Scientist: The target is large ribosomal subunit protein uL22 from Rhabditida, possibly just one domain of it: MGKIHYSKQPENSTKSCKARGSDLRVHFKNTHETAQAIKHMPLKRAIRFLENVKEKKEIVPFRKFNHRVGRKAQTKAWGHTQGRWPKKSAEFLLQLLRLVIF

The starting nanobody, numbered sequentially along its chain, is: QVQLQESGGGLVQAGGSLRLSCTVSGRISGNSAMGWFRQAAGKGREFVAAMIWEFGLAYHTDSVKGRFTISKDSAKNTMYLQMNSLKPEDTAVYYCAHQSELSRLLRPENYDNWGQGTQVTVSS

Colleague: All structures and changes in binding here are computed predictions, with no measurement to confirm them.

Scientist: What does L102A, in the binder's CDR3, do in the first trial?

Colleague: Predicted binding is far weaker. The leucine only grazes target L96 and V100, yet with alanine the binder cannot be placed reliably. Such light contacts hardly explain the loss, so the leucine may also support the shape of its loop.

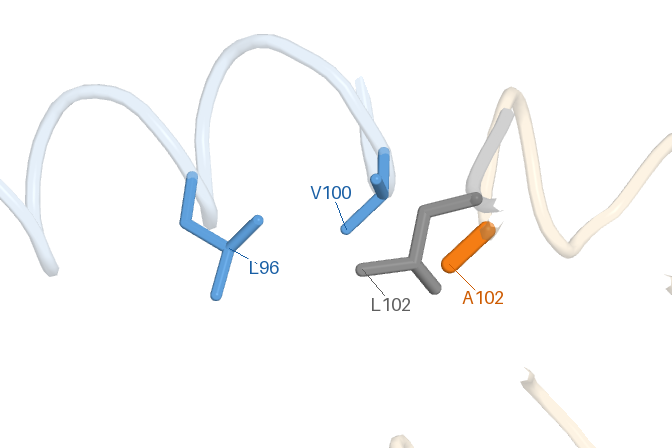
L102A overlaid on the earlier pose near target L96 and V100, with the old side chain gray, the new one orange and target residues blue. In every panel, a dashed line is a polar contact in that particular model; the description keeps to bonds found in a majority of the models.

Scientist: What about F55M with L57Y, in CDR2?

Colleague: The pair ranks worse. In the starting design, F55 lies against target F28, T31, H32 and A35, and L57 against A35 and I38. The variant has no trustworthy pose. Removing one ring and adding another may spoil the fit to this helical surface, but either substitution could be responsible.

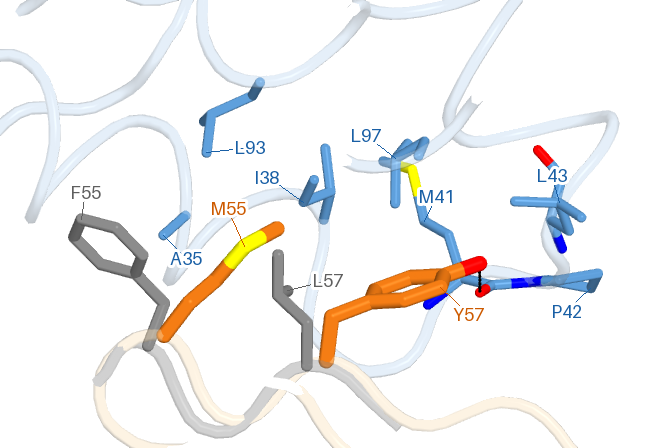
F55M and L57Y, with target residues including A35, I38, L93 and L97.

Scientist: And Y59M in CDR2 together with R104F in CDR3?

Colleague: Computed binding goes down sharply. Y59 rests on target I101, while R104 lies against target F102 and hydrogen-bonds to its backbone. A phenylalanine side chain cannot donate that bond, which may contribute, although the variant's pose is too uncertain to tell.

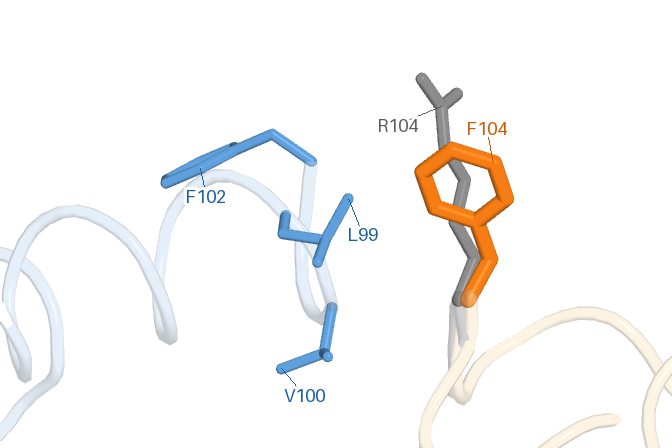
R104F overlaid on the earlier pose, beside target L99, V100 and F102.

Scientist: How does G56E in CDR2 fare with E101R in CDR3?

Colleague: It ranks better, and this variant becomes the template for what follows. G56 hardly reaches target K39, whereas E56 lies along it and forms a salt bridge as the pose shifts. Binder position 101 has no consistent contact before or after. Pairing a carboxylate with the lysine's positive charge is the likelier explanation, though this trial does not isolate it.

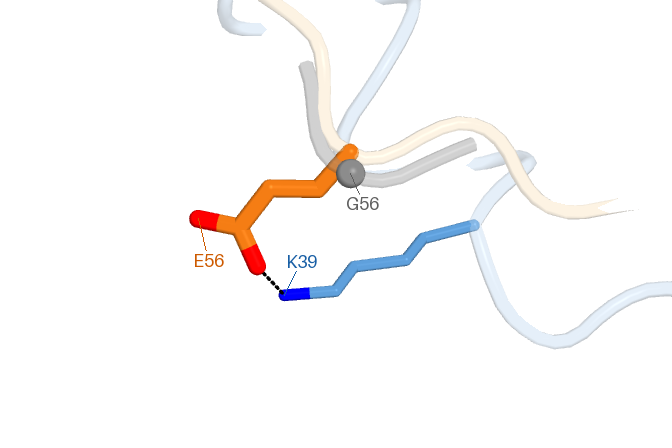
G56E beside target K39.

Scientist: What comes of I52F and F55L, both in CDR2?

Colleague: Predicted binding is about the same, so the template stays. F52 keeps the contact with target L96 and adds V100, while L55 retains target T31 but gives up A35 and F92. The binder shifts: its Y59 moves from target I101 to V100, its L106 also meets V100, and E56 loses its salt bridge. The gains and losses may simply cancel.

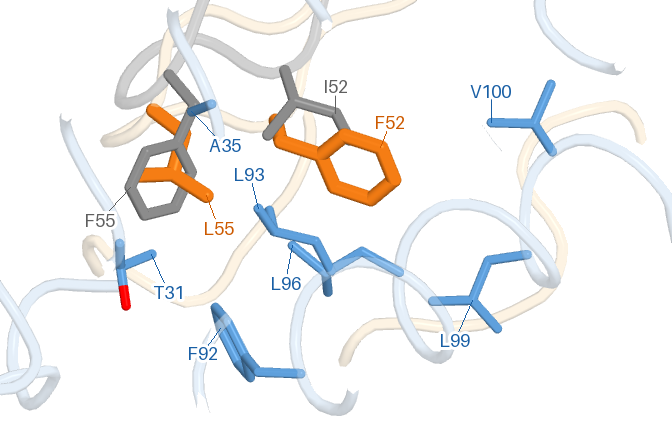
I52F and F55L, with target residues including T31, A35, F92, L96 and V100.

Scientist: Suppose E56G restores the glycine, alongside R104P?

Colleague: That is inferior by the score. The salt bridge to target K39 disappears, and in the shifted pose P104 only brushes target L99 and F102, without arginine's hydrogen bond to the backbone. Two polar links go at once, so their costs cannot be separated.

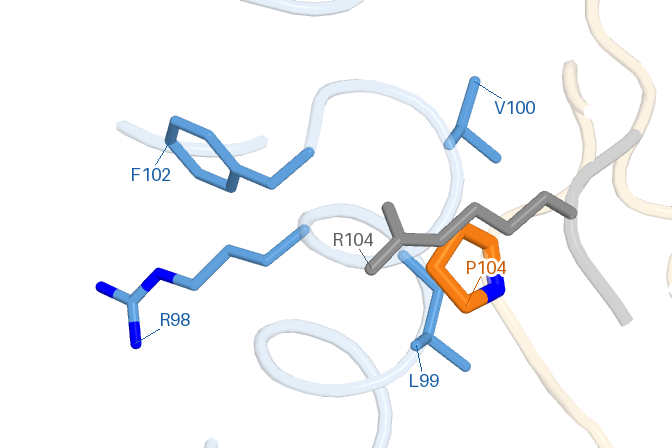
R104P near target R98, L99, V100 and F102.

Scientist: What happens with two methionines in CDR2, E56M and L57M?

Colleague: The design ranks far worse, and no dependable pose emerges. Methionine has no charge to pair with target K39, and its flexible chain may fit target A35 and I38 less snugly than branched leucine does.

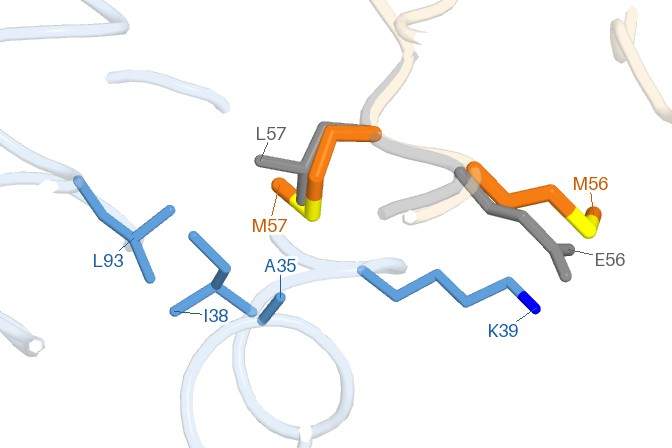
E56M and L57M overlaid on the earlier pose, with target A35, I38, K39 and L93.

Scientist: How about R27K in CDR1 plus L102I in CDR3?

Colleague: Computed binding goes down. Neither residue at binder position 27 holds a contact with the target. The pose moves, and I102 skims target L96 alone, where leucine also skims V100. Branching nearer the backbone may suit the loop less well, but these small differences explain little.

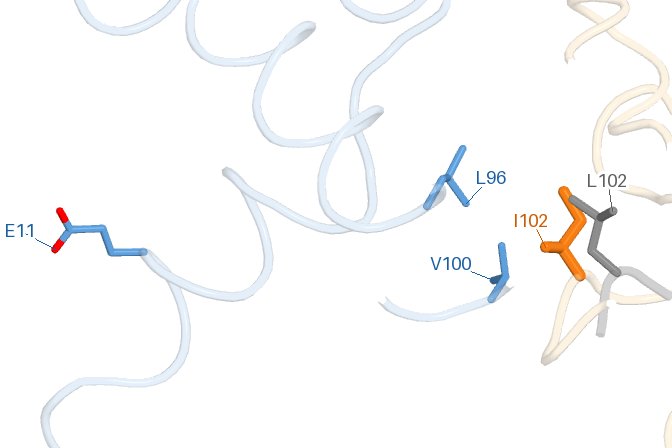
L102I with target E11, L96 and V100.

Scientist: And L105T on its own, in CDR3?

Colleague: Predicted binding is weaker. L105 presses against target V100, and their backbones share a hydrogen bond. Threonine leaves only a faint contact, and the bond is lost as the binder moves. The larger nonpolar side chain probably helps hold the two backbones together.

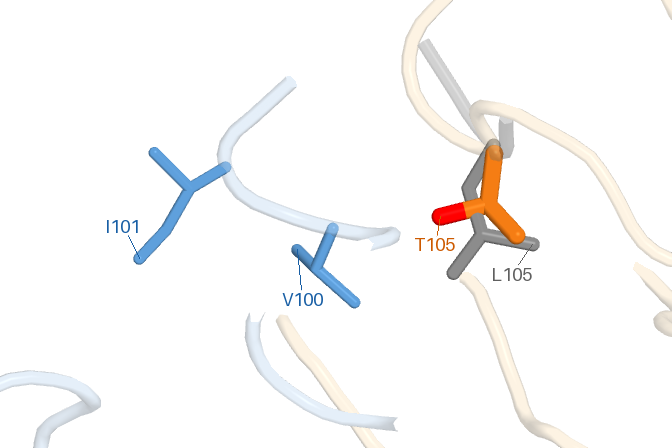
L105T beside target V100 and I101.

Scientist: What does N31L in CDR1 do when paired with R104K?

Colleague: The pair is superior by the score, and both substitutions enter the template. Where arginine hydrogen-bonds only to the backbone of target F102, lysine reaches the backbones of R98, L99 and F102 and rests against the last two. Carbonyls are exposed at the end of a helix, which plausibly suits a compact ammonium group. Binder L31 lightly touches target F92, where asparagine has no steady contact, and binder L102 settles onto target V100 in the adjusted pose. Either substitution, or both, could supply the gain.

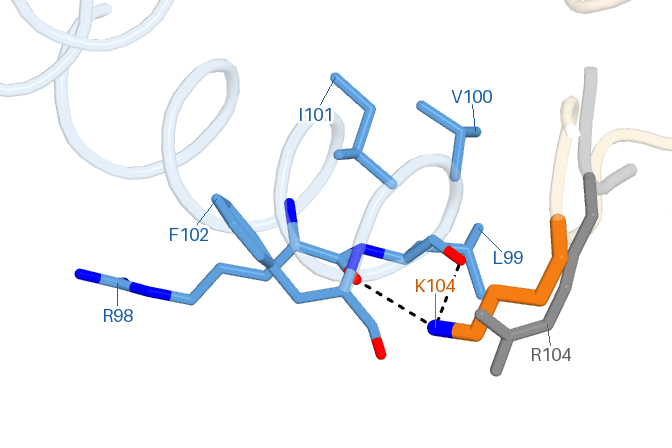
R104K with target R98, L99, V100, I101 and F102.

Scientist: What is the effect of L57V alone?

Colleague: Computed binding drops a long way. In this template, L57 sits against target I38 and K39. Valine, one carbon shorter, makes only glancing contact with target A35 and L97 in an altered pose. That suggests the site needs leucine's reach and shape, and that being nonpolar is not enough.

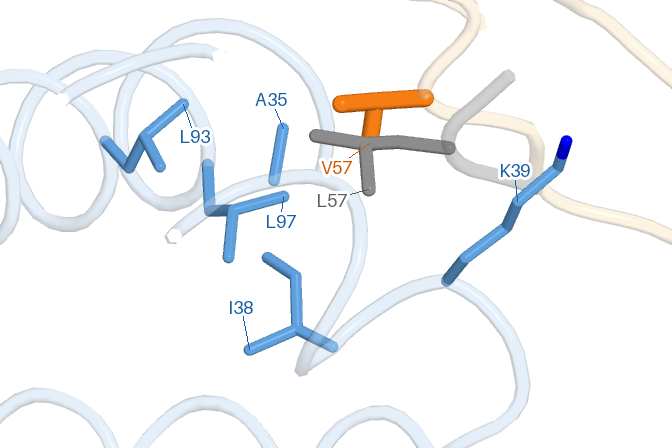
L57V among target A35, I38, K39, L93 and L97.

Scientist: And the binder substitutions L31V and L102F together?

Colleague: They rank far worse. Both new side chains find partners, V31 on target L96 and the phenylalanine on target L96 and L99. However, the pose changes, and binder K104 loses its hydrogen bonds to target R98 and L99, along with its packing on L99. The new contacts may come at the expense of a more valuable arrangement at the helix end.

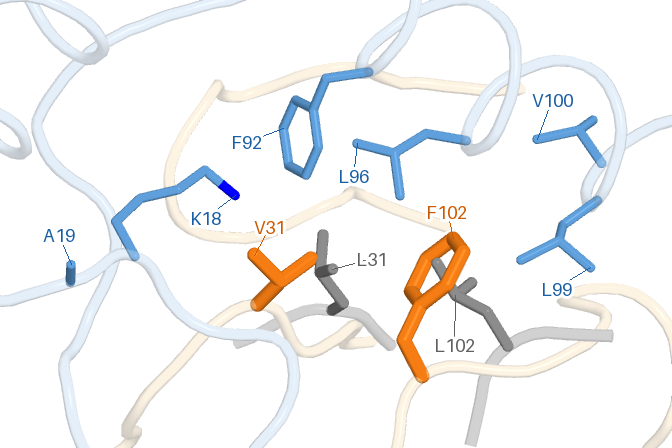
L31V and L102F, with target residues including F92, L96, L99 and V100.

Scientist: How does Y59F, in CDR2, turn out?

Colleague: Predicted binding is stronger, and F59 joins the template. Tyrosine contacts target L43 and I101, while phenylalanine contacts L97 and I101. With the accompanying shift, binder L31 closes onto target F92 and binder I52 gains target V100. Only a hydroxyl is removed, so the plain ring probably sits more comfortably among these nonpolar side chains.

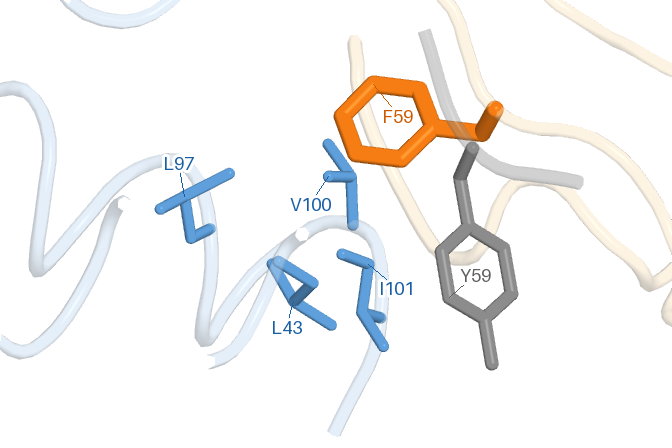
Y59F with target L43, L97, V100 and I101.

Scientist: What about L57K combined with L105M?

Colleague: That combination is inferior by the score. K57 keeps target I38, trades A35 for K39, and hydrogen-bonds to the backbones of K39 and M41. M105 preserves both the packing and the backbone bond with target V100. As the binder moves, its F55 gains target L93 and L96 but loses H32, its I52 leaves target V100, and its E54 leaves target F28. The added hydrogen bonds may not repay those losses or the cost of partly burying a charge.

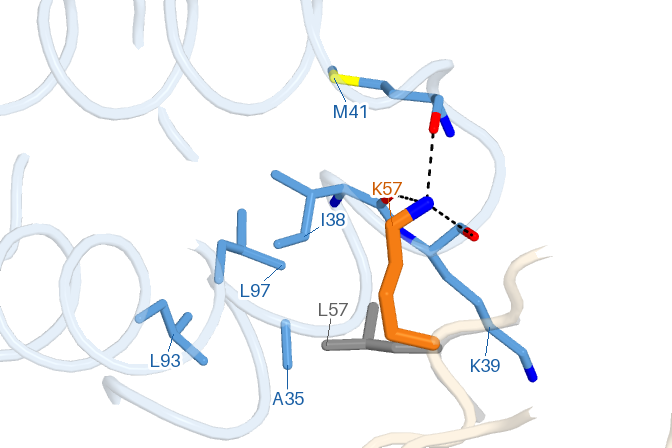
L57K, with target residues including A35, I38, K39 and M41.

Scientist: Where does F59P with S103Y, in CDR3, land?

Colleague: It ranks worse. Proline still meets target L97 and I101, and Y103 rests on target L99, which serine only brushes. Elsewhere, binder I52 loses target V100, binder E54 loses target F28, and K104 loses its bond to the target R98 backbone. Proline's constraint or tyrosine's bulk might disturb those neighbors.

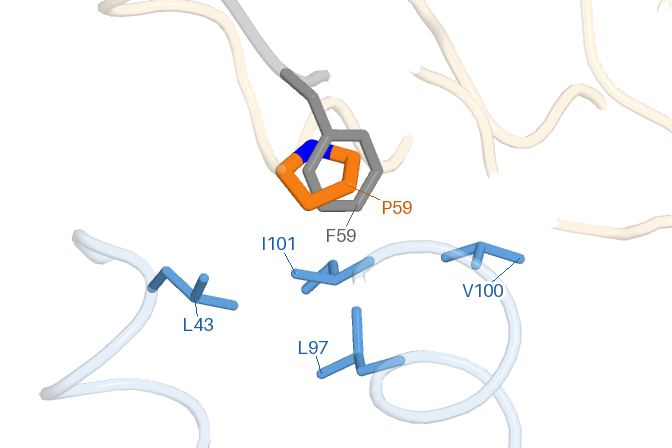
F59P with target L43, L97, V100 and I101.

Scientist: What do two serines in CDR2, I52S and L57S, give?

Colleague: Much weaker predicted binding, with no reliable placement of the binder. I52 covers target L96 and V100, and L57 covers A35 and I38. Small polar side chains would presumably leave both nonpolar patches poorly filled.

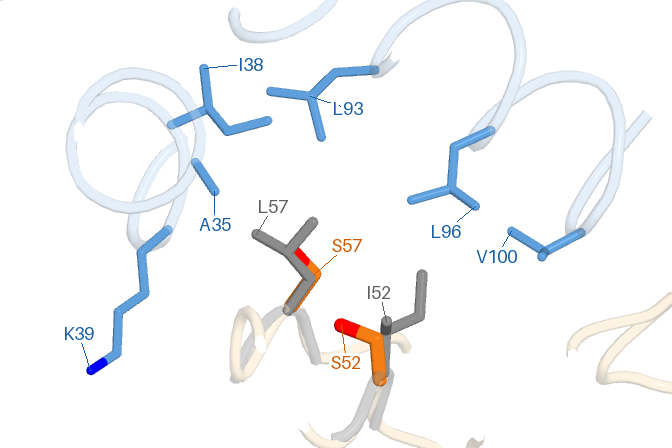
I52S and L57S overlaid on the earlier pose, with target residues including A35, I38, L96 and V100.

Scientist: And F55G with L102R?

Colleague: Computed binding goes down steeply, and the pose is unresolved. In the template, F55 spans target T31, H32, A35 and F92, and its backbone hydrogen-bonds to Q36. Binder L102 lies on target L96 and V100. Glycine removes the ring, and arginine brings a charge to a nonpolar patch, so both are plausible causes.

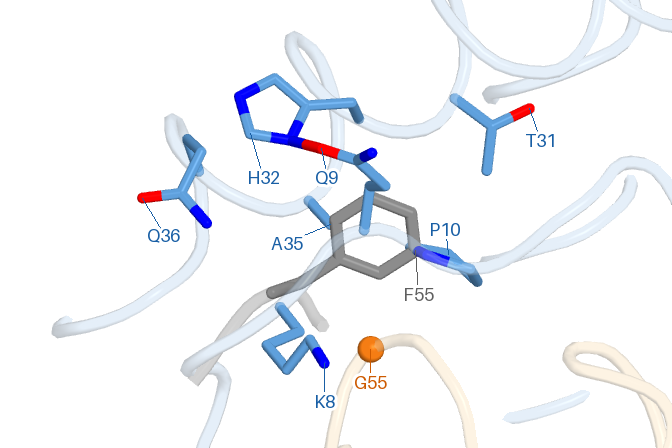
F55G, with target residues including T31, H32, A35 and Q36.

Scientist: Which design is best overall?

Colleague: The template carrying N31L, G56E, Y59F, E101R and R104K. It ranks far better than the start, and its interface is predicted with confidence. Its sequence is: QVQLQESGGGLVQAGGSLRLSCTVSGRISGLSAMGWFRQAAGKGREFVAAMIWEFELAFHTDSVKGRFTISKDSAKNTMYLQMNSLKPEDTAVYYCAHQSRLSKLLRPENYDNWGQGTQVTVSS

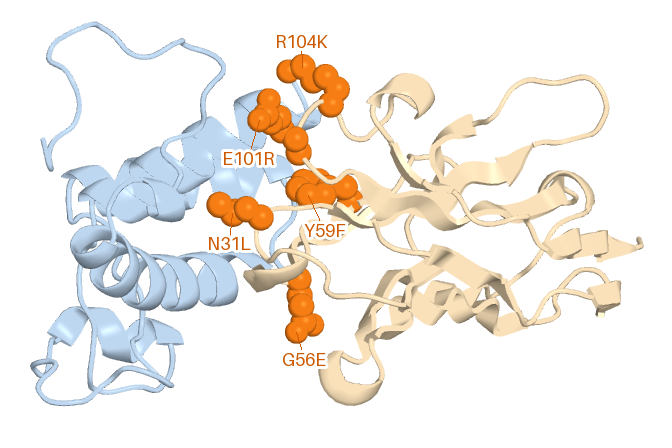
The whole final complex, with the target pale blue, the binder pale orange and side chains that differ from the start as orange spheres.

Scientist: So what does this target want from a binder?

Colleague: The predictions favor closely fitted nonpolar side chains across its helices. In CDR2, that means leucine at 57 against target A35 and I38, phenylalanine at 59 against L97 and I101, and phenylalanine at 55 over T31, H32, A35 and F92. Binder I52 and L102 cover target L96 and V100, binder L105 holds V100 through packing and a backbone bond, and binder L31 meets target F92. Positions 52 and 55 allow some exchange of bulk when changed together.

Two polar features accompany that packing: glutamate at binder 56 for target K39, and lysine at binder 104 for the backbone of target R98, L99 and F102. Each arrives with a second substitution, so its individual benefit is inferred.

The predictions disfavor shortening binder L57 or L102 and putting threonine at 105. Paired substitutions also caution against polar or charged residues on the nonpolar patches, proline at 59 or 104, and added bulk that wins a local contact while the lysine loses its hold on the helix end.